Biochemist: The target is the DUF4377 domain-containing protein from Neisseria animaloris: MNIFHKLTCLLTVAAGACTVSPASSDIYWVSGTKAECSAGAGKMMCLRVSKHPDLQQADWQYFYAPIKGFVFEEGILKKIEVRKTELVPETVPADASSIRYTLVRELEKRPDNPELYR

The starting minibinder is: GPPSSPEELEDRIYDTYMSVRRKLMAGEDPSPEDIEFFRNHYQGWQEDQYKPIADVFMEYLKSR

Folding the sequences together gives this model.
């Protein structure tokens, strides 16, 4: 019996193809400086977040949602792991976001120096 | 009804924050329920992550 045929067999298909993690997380860079952003007739201070994992290619966007468990520190650049939870419509207030953001862990923090990356 | 645990309170603050922000950005009025919840739970909104909208919402309420 050829071991090659058994190894190509479908065991890897059954087990290996199930490498998709049901708890996949996102990596965010969070700037140590908030920025003024629009809140209708007023203004608010928004987190600046990059979803690009490479800081040298950061794409800073205003981030309007709270991140449950996250603590902002002025002047500190943070790399964080974030879980997104999609809410079921019937359990969400009529005008609330359908996605909640939760801090899984803080991966890194350092003094924020924007001149050292982009 | 009122939150029955600290976790439920935090989730309610989170969701109310998102609702109020969206409405204020759209030039819409927050609901009476959200206004009442905000007034009743104002201290929970003083955490750093909620304070930006809490301040804007307070100014909105003062201007009414």
């Amino acid at each position: 019996m050829n071991i090659f045929h058994k190894l190509t067999c479908l065991l890897t298909v059954a087990a290996g193809a199930c490498t998709v993690s049901p708890a996949s997380s996102d990596i965010y860079w969070v700037s140590g400086t908030k920025a003024e952003c629009s809140a209708g007739a007023g203004k608010m201070m928004c987190l600046r977040v990059s979803k690009h994992p490479d800081l040298q290619q950061a794409d800073w966007q205003y981030f309007y949602a709270p991140i449950k468990g996250f603590v902002f520190e002025e002047g500190i650049l943070k790399k964080i792991e974030v879980r997104k939870t999609e809410l079921v419509p019937e359990t969400v207030p009529a005008d609330a976001s359908s996605i909640r953001y939760t801090l899984v862990r803080e991966l890194e923090k350092r003094p924020d120096n924007p001149e050292l990356y982009r | 009804g009122p939150p029955s645990s600290p976790e439920e309170l935090e989730d309610r603050i989170y969701d109310t924050y998102m609702s109020v922000r969206r409405k204020l950005m759209a030039g819409e009025d927050p609901s009476p329920e959200d206004i009442e919840f905000f007034r009743n739970h104002y201290q929970g909104w003083q955490e750093d992550q909620y304070k930006p909208i809490a301040d804007v919402f307070m100014e909105y309420l003062k201007s009414r």

Structural biologist: Every structure and effect we discuss is computed by prediction rather than measured.

Biochemist: What happens with Asp34→Glu in the binder's second helix?

Structural biologist: It scores below the starting design, which remains the incumbent. Asp34 has no steady contact with the target, yet with glutamate the complex cannot be placed reliably. The contacts don't explain why.

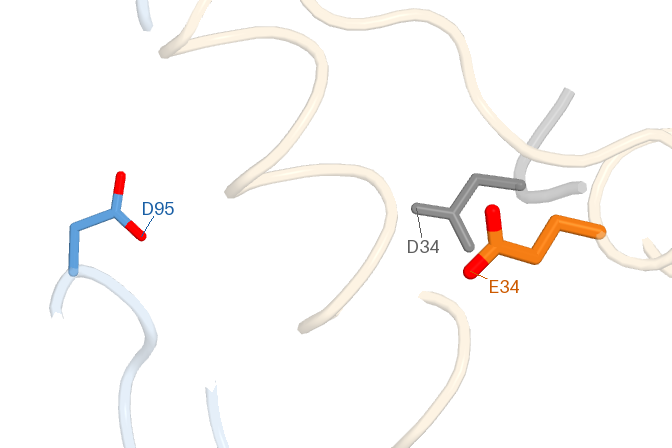
Asp34→Glu with target Asp95, showing the old side chain in gray, the new one in orange and the target in blue. Here and below, any dashes link polar atoms that lie close in one sampled model; a bond that most other predictions lack is treated as absent in the text.

Biochemist: How about Thr16→Val in the first helix, with Gln49→Asn in the loop before the third?

Structural biologist: This variant scores above the start and becomes the incumbent. Position 16 makes no lasting target contact either way. Asn49 keeps glutamine's packing on target Pro66 and adds hydrogen bonds to the backbone of Ile67 and Phe70, while binder Ser19 picks up target Ala96. The shorter amide may suit that backbone better, though neither swap is tested alone.

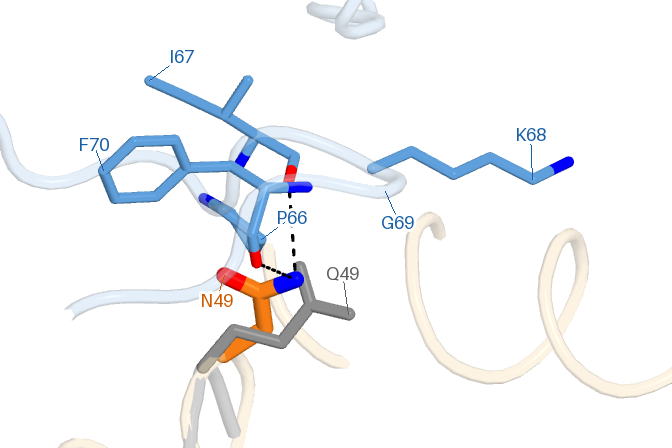
Gln49→Asn with the target stretch from Pro66 to Phe70.

Biochemist: And Tyr14→Val with Met18→Tyr, both in the first helix?

Structural biologist: They score far below the incumbent. Tyr14 normally hydrogen-bonds to the backbone of target Pro66 and Tyr101 and packs against Pro66, Lys68 and Arg100, while Met18 rests on target Ala65 and Ser97. The variant has no dependable pose. Valine lacks tyrosine's reach and hydroxyl, a plausible cause, but both positions change.

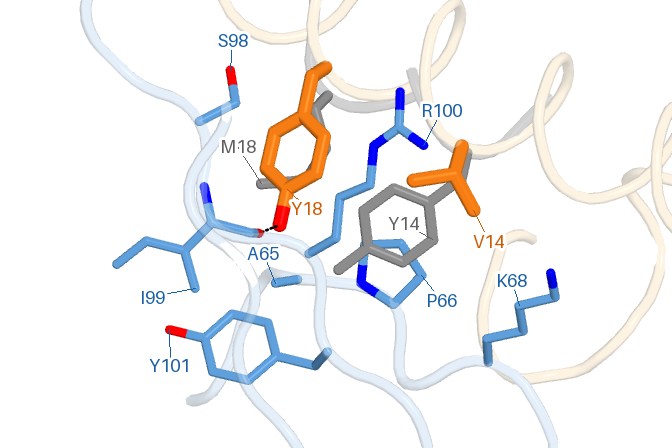
Tyr14→Val and Met18→Tyr with target Ala65, Pro66, Lys68, Arg100 and Tyr101.

Biochemist: What does Val56→Tyr do in the third helix?

Structural biologist: It also scores far below. Val56 sits against target Ala39, and with tyrosine the prediction settles on no clear arrangement. Perhaps the ring is too large for so close an approach.

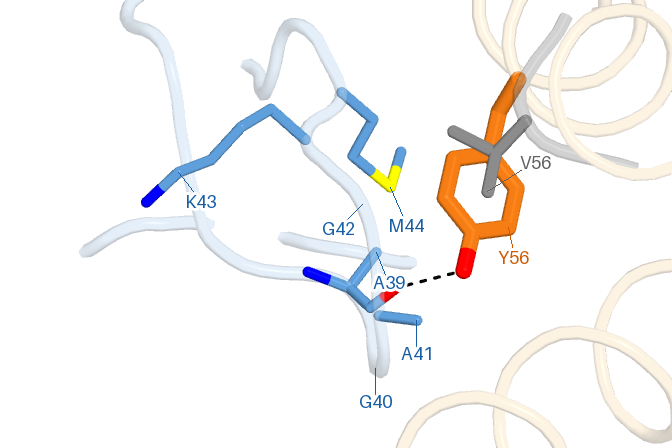
Val56→Tyr with the target stretch from Ala39 to Met44.

Biochemist: What about Asp11→Tyr in the first helix?

Structural biologist: The variant scores below the incumbent. Asp11 forms salt bridges with target Lys68 and Arg100; tyrosine only packs on Leu87 and Arg100. Binder Tyr14 gains contacts with target Leu87 and Ile99 but loses its hydrogen bond to Pro66, and binder Asp15 loses its salt bridge to Arg100. Extra packing apparently cannot replace charge pairing on this basic patch.

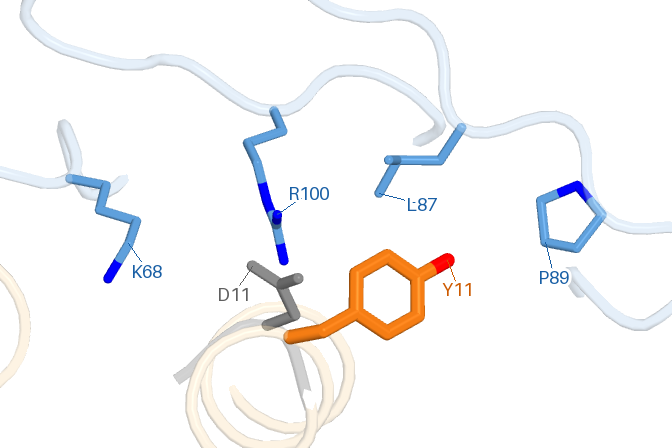
Asp11→Tyr with target Lys68, Leu87, Pro89 and Arg100.

Biochemist: How does the loop swap Asp48→Ser fare with Val56→Ile?

Structural biologist: Far below the incumbent is where that pair scores. Asp48 pairs with target Lys34 and Val56 touches Ala39, but the variant yields no trustworthy pose. The lost charge, the added bulk or both could be responsible.

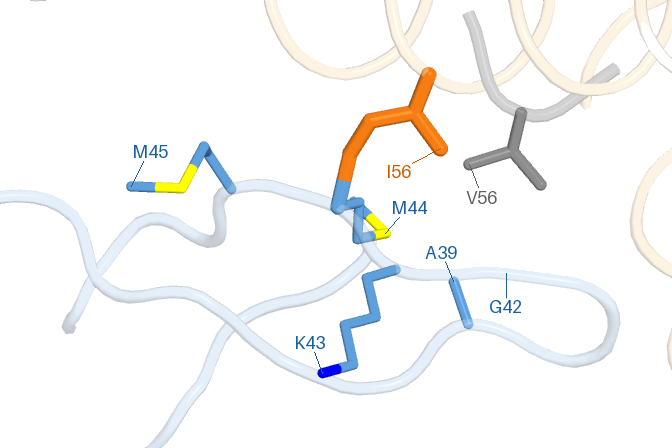
Val56→Ile with target Ala39, Gly42, Lys43, Met44 and Met45.

Biochemist: And Tyr14→Asp alone?

Structural biologist: It scores far below, and the binder's placement becomes uncertain. An acid might seem suited to target Lys68 and Arg100, but aspartate probably can neither cover Pro66 nor reach the backbone groups that tyrosine bonds to.

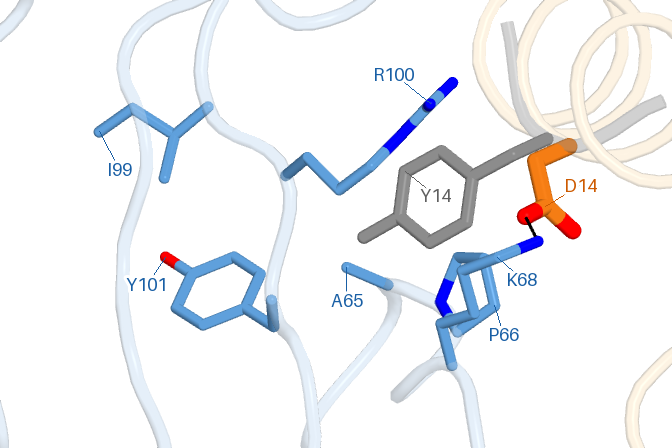
Tyr14→Asp with target Pro66, Lys68, Arg100 and Tyr101.

Biochemist: What comes of Ile53→Leu in the third helix?

Structural biologist: That scores far above the incumbent and replaces it. Isoleucine only grazes target Ala39 and Met44, whereas leucine packs against Met44. Binder Leu24, Val56 and Tyr60 all gain contact with target Ala41, while the first helix gives up contacts with target Asp95, Ala96 and Ser97. Moving the branch point one carbon outward seems to let the binder settle against the Ala41 loop.

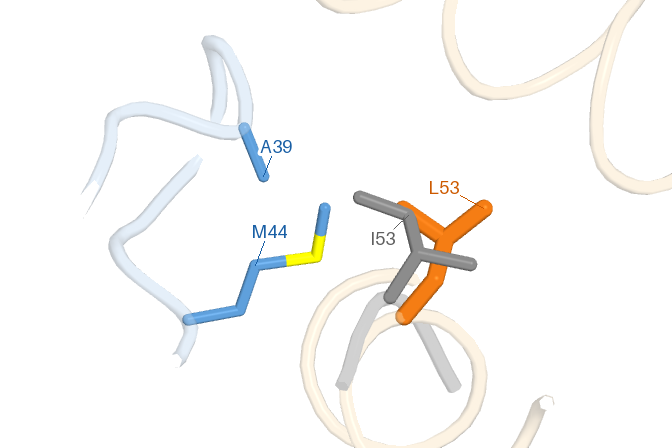
Ile53→Leu with target Ala39 and Met44.

Biochemist: What about Leu24→Phe in the first helix, with Asp48→Glu?

Structural biologist: Together they score above the incumbent, so both carry forward. Leu24 touches target Ala41; phenylalanine covers Gly40 too, although binder Tyr60 loses its packing on Ala41. Asp48 by now has no steady partner, while glutamate reaches target Lys34 for a salt bridge and packs on Phe72. A flat ring suits exposed glycine and a longer acid can span a gap, so either may contribute.

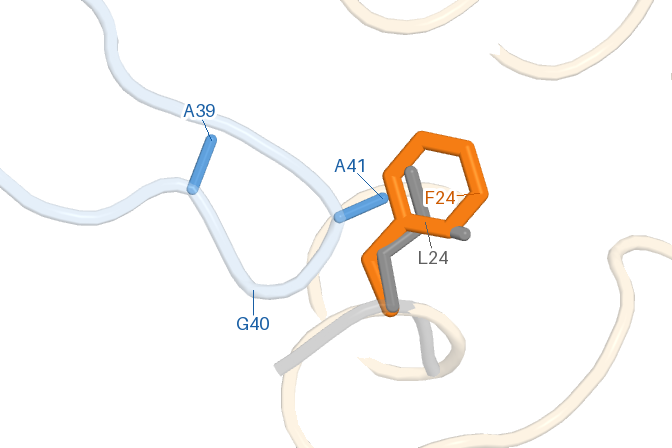
Leu24→Phe with target Ala39, Gly40 and Ala41.

Biochemist: How do Glu10→Gly and Tyr14→Met do in the first helix?

Structural biologist: They score below the new incumbent. Glycine gives up Glu10's packing on target Lys68 and may loosen the helix. Methionine still lies against target Pro66, Lys68 and Arg100, but makes neither of tyrosine's backbone hydrogen bonds. Its length may explain why a pose survives here but not with valine or aspartate.

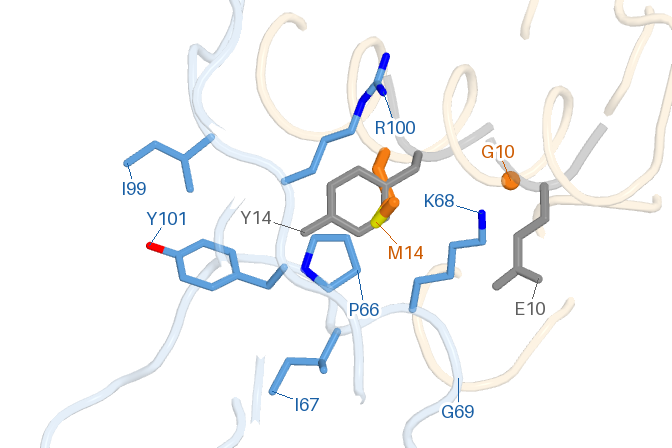
Glu10→Gly and Tyr14→Met with target Pro66, Lys68, Arg100 and Tyr101.

Biochemist: And Met18→Tyr paired with Val56→Ala?

Structural biologist: This one scores far below. Tyr18 keeps methionine's contact with target Ala65, adds Ser98 and Ile99, and hydrogen-bonds to the Ile99 backbone. However, Ala56 merely brushes target Ala39 and Lys43, where valine packs on Ala39 and Ala41, and binder Met25 loses Ala39. Looser packing on that loop may outweigh the gains, though the tyrosine could carry its own cost.

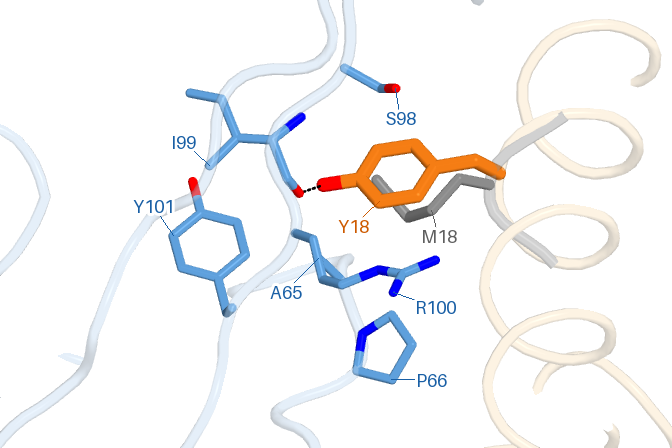
Met18→Tyr with target Ala65, Pro66, Ser98 and Ile99.

Biochemist: What happens with Asp11→Glu and Tyr14→Phe?

Structural biologist: The pair scores far below the incumbent. Glu11 keeps the charge but loses both salt bridges, hardly reaching target Arg100. Phe14 packs on target Pro66 and Arg100 but loses Lys68 and, lacking a hydroxyl, both hydrogen bonds. Binder Tyr17 gains a bond to the target's Tyr64 backbone, apparently too little compensation. Precise polar geometry seems to matter here.

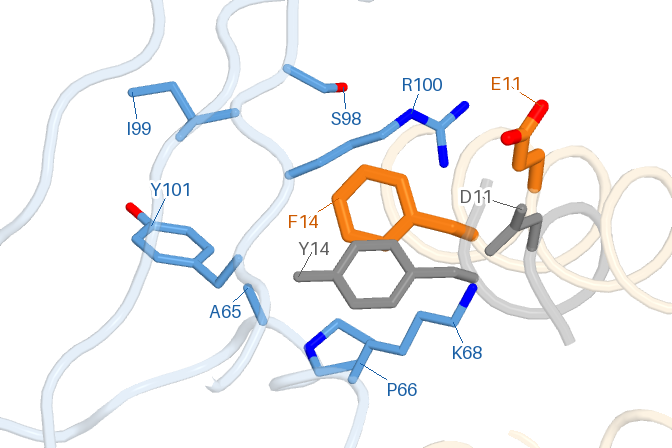
Asp11→Glu and Tyr14→Phe with target Pro66, Lys68, Arg100 and Tyr101.

Biochemist: What about Asp15→Glu in the first helix and Pro52→Trp in the third?

Structural biologist: Again the variant scores far below. Asp15 pairs with target Arg100 and Pro52 lies against Met44, but after the swaps no reliable pose emerges. Tryptophan might crowd Met44, or the longer acid might misalign; this variant cannot distinguish them.

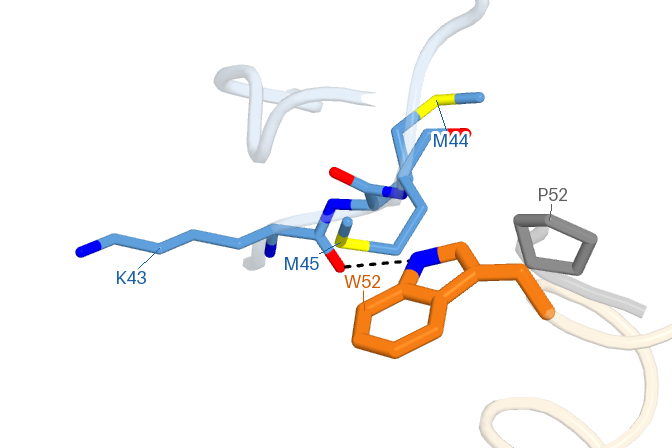
Pro52→Trp with target Lys43, Met44 and Met45.

Biochemist: And Tyr17→Glu in the first helix?

Structural biologist: It scores far below the incumbent. Glutamate still touches target Pro66, as tyrosine does, but the binder shifts. Its Tyr14 loses both backbone hydrogen bonds, and its Arg21 ends up near the like-charged target Lys34. The ring against proline probably helps hold the helix in register.

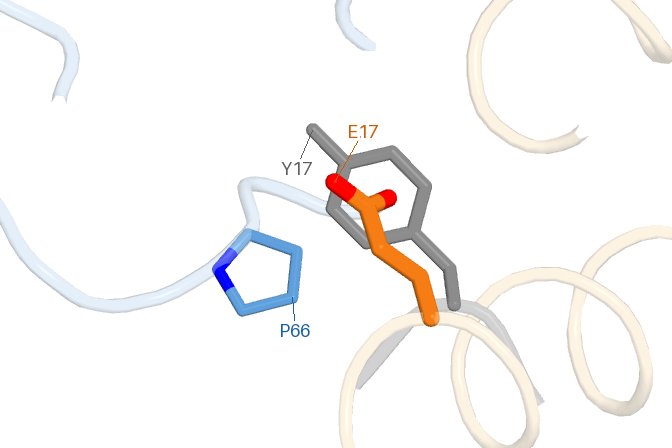
Tyr17→Glu with target Pro66, the old binder laid onto the new pose.

Biochemist: How does Arg21→Val in the first helix fare with Glu48→Trp?

Structural biologist: That combination scores far below as well. Arg21 packs on target Tyr64, which valine scarcely reaches, and Trp48 keeps neither glutamate's salt bridge to target Lys34 nor its contact with Phe72. Binder Arg22 finds target Asp95 and Ser98, but binder Phe24 loses Gly40 and Val56 loses Ala39. Hydrophobicity alone seems a poor substitute for reach and charge.

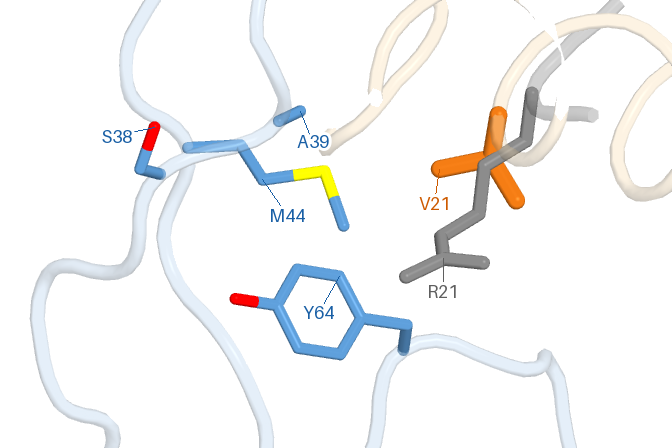
Arg21→Val with target Ser38, Ala39, Met44 and Tyr64.

Biochemist: What of Met25→Ser in the first helix and Tyr50→Trp in the third?

Structural biologist: They score below the incumbent. Met25 packs on target Ala39, while serine only skims Ala39 and Gly40. Trp50 rests on target Pro66 just as tyrosine does. The lost methionine packing is the visible change, although tryptophan may contribute too.

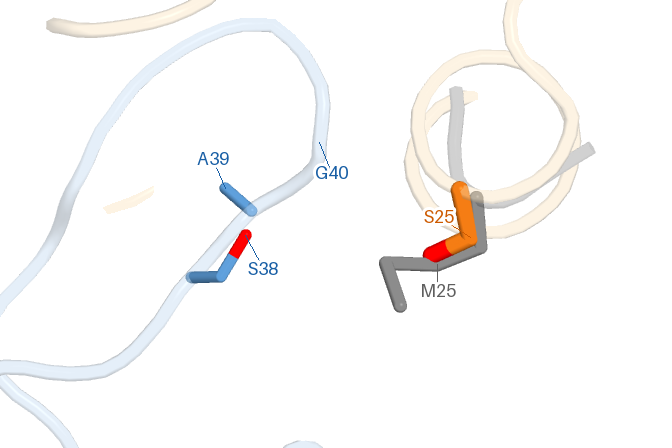
Met25→Ser with target Ser38, Ala39 and Gly40.

Biochemist: And Val56→Asn?

Structural biologist: Asparagine scores below valine. It keeps target Ala39 and adds a hydrogen bond to the Lys43 backbone, but drops Ala41. Binder Leu53 also loses target Met44, and Met25 moves from Ala39 to Gly40. The new bond apparently doesn't repay the disturbed nonpolar packing.

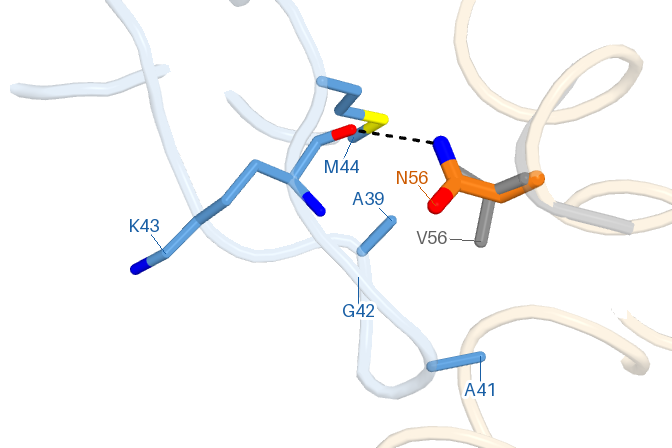
Val56→Asn with target Ala39, Ala41, Lys43 and Met44.

Biochemist: What do Glu48→Met and Asn49→Tyr do in the loop?

Structural biologist: They score far below the incumbent, with no convincing pose. Methionine cannot form glutamate's salt bridge with target Lys34, and tyrosine is unlikely to fit where asparagine bonds to the Ile67 and Phe70 backbone. Either loss could matter.

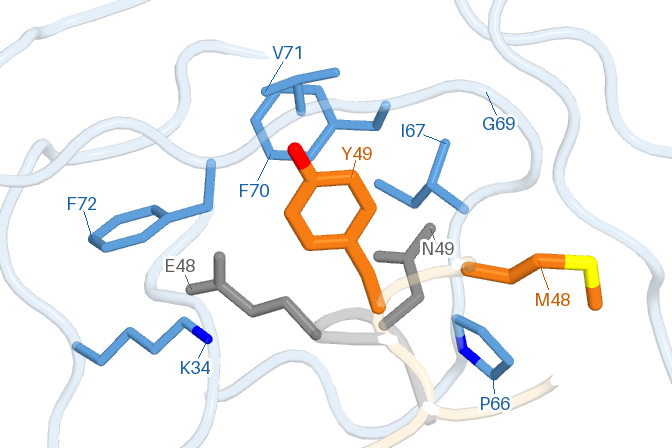
Glu48→Met and Asn49→Tyr with target Lys34, Pro66, Ile67, Phe70 and Phe72.

Biochemist: How about Pro52→Asp and Tyr60→Phe in the third helix?

Structural biologist: The variant scores about level with the incumbent, which stays. Asp52 keeps proline's contact with target Met44 and adds Met45. Tyr60 only brushes target Ala41, and phenylalanine has no steady contact. Both positions appear to tolerate modest change, unless the effects cancel.

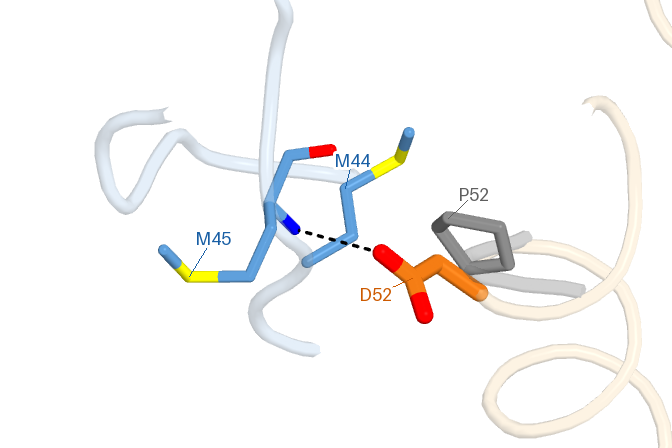
Pro52→Asp with target Met44 and Met45.

Biochemist: Which design is best overall?

Structural biologist: The one carrying Thr16→Val, Leu24→Phe, Asp48→Glu, Gln49→Asn and Ile53→Leu. It scores far above the start, with a confidently predicted interface. Its sequence is: GPPSSPEELEDRIYDVYMSVRRKFMAGEDPSPEDIEFFRNHYQGWQEENYKPLADVFMEYLKSR

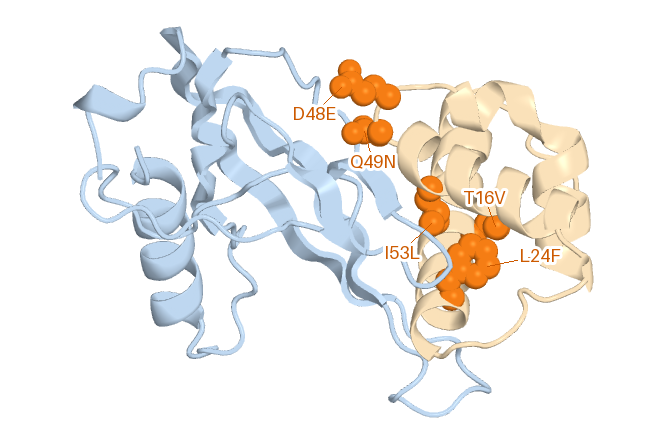
The final complex, with the target pale blue, the binder pale orange and side chains that differ from the start as orange spheres.

Biochemist: So what does this target want from a binder?

Structural biologist: Around target Pro66, the predictions favor binder Tyr14, with both its ring and its hydroxyl, supported by rings at 17 and 50. They favor short acids at 11 and 15 facing the target's Lys68 and Arg100 patch, and long side chains, Met18 and Arg21, against target Ala65 and Tyr64. In the binder's loop, Glu48 reaches target Lys34 and Asn49 bonds to the backbone of Ile67 and Phe70.

Against the target's Ala39 to Met44 stretch, they favor closely fitted nonpolar groups: Phe24, Met25, Val56 and Leu53, whose swap is the only gain shown in isolation. Several other preferences rest on paired swaps and are less certain.

The predictions argue against replacing Tyr14, putting an acid at 17, removing the charge at 11 or 48, or making 56 bulky or polar. Extra contacts bring no reliable benefit when the backbone hydrogen bonds, salt bridges or snug packing are lost in exchange.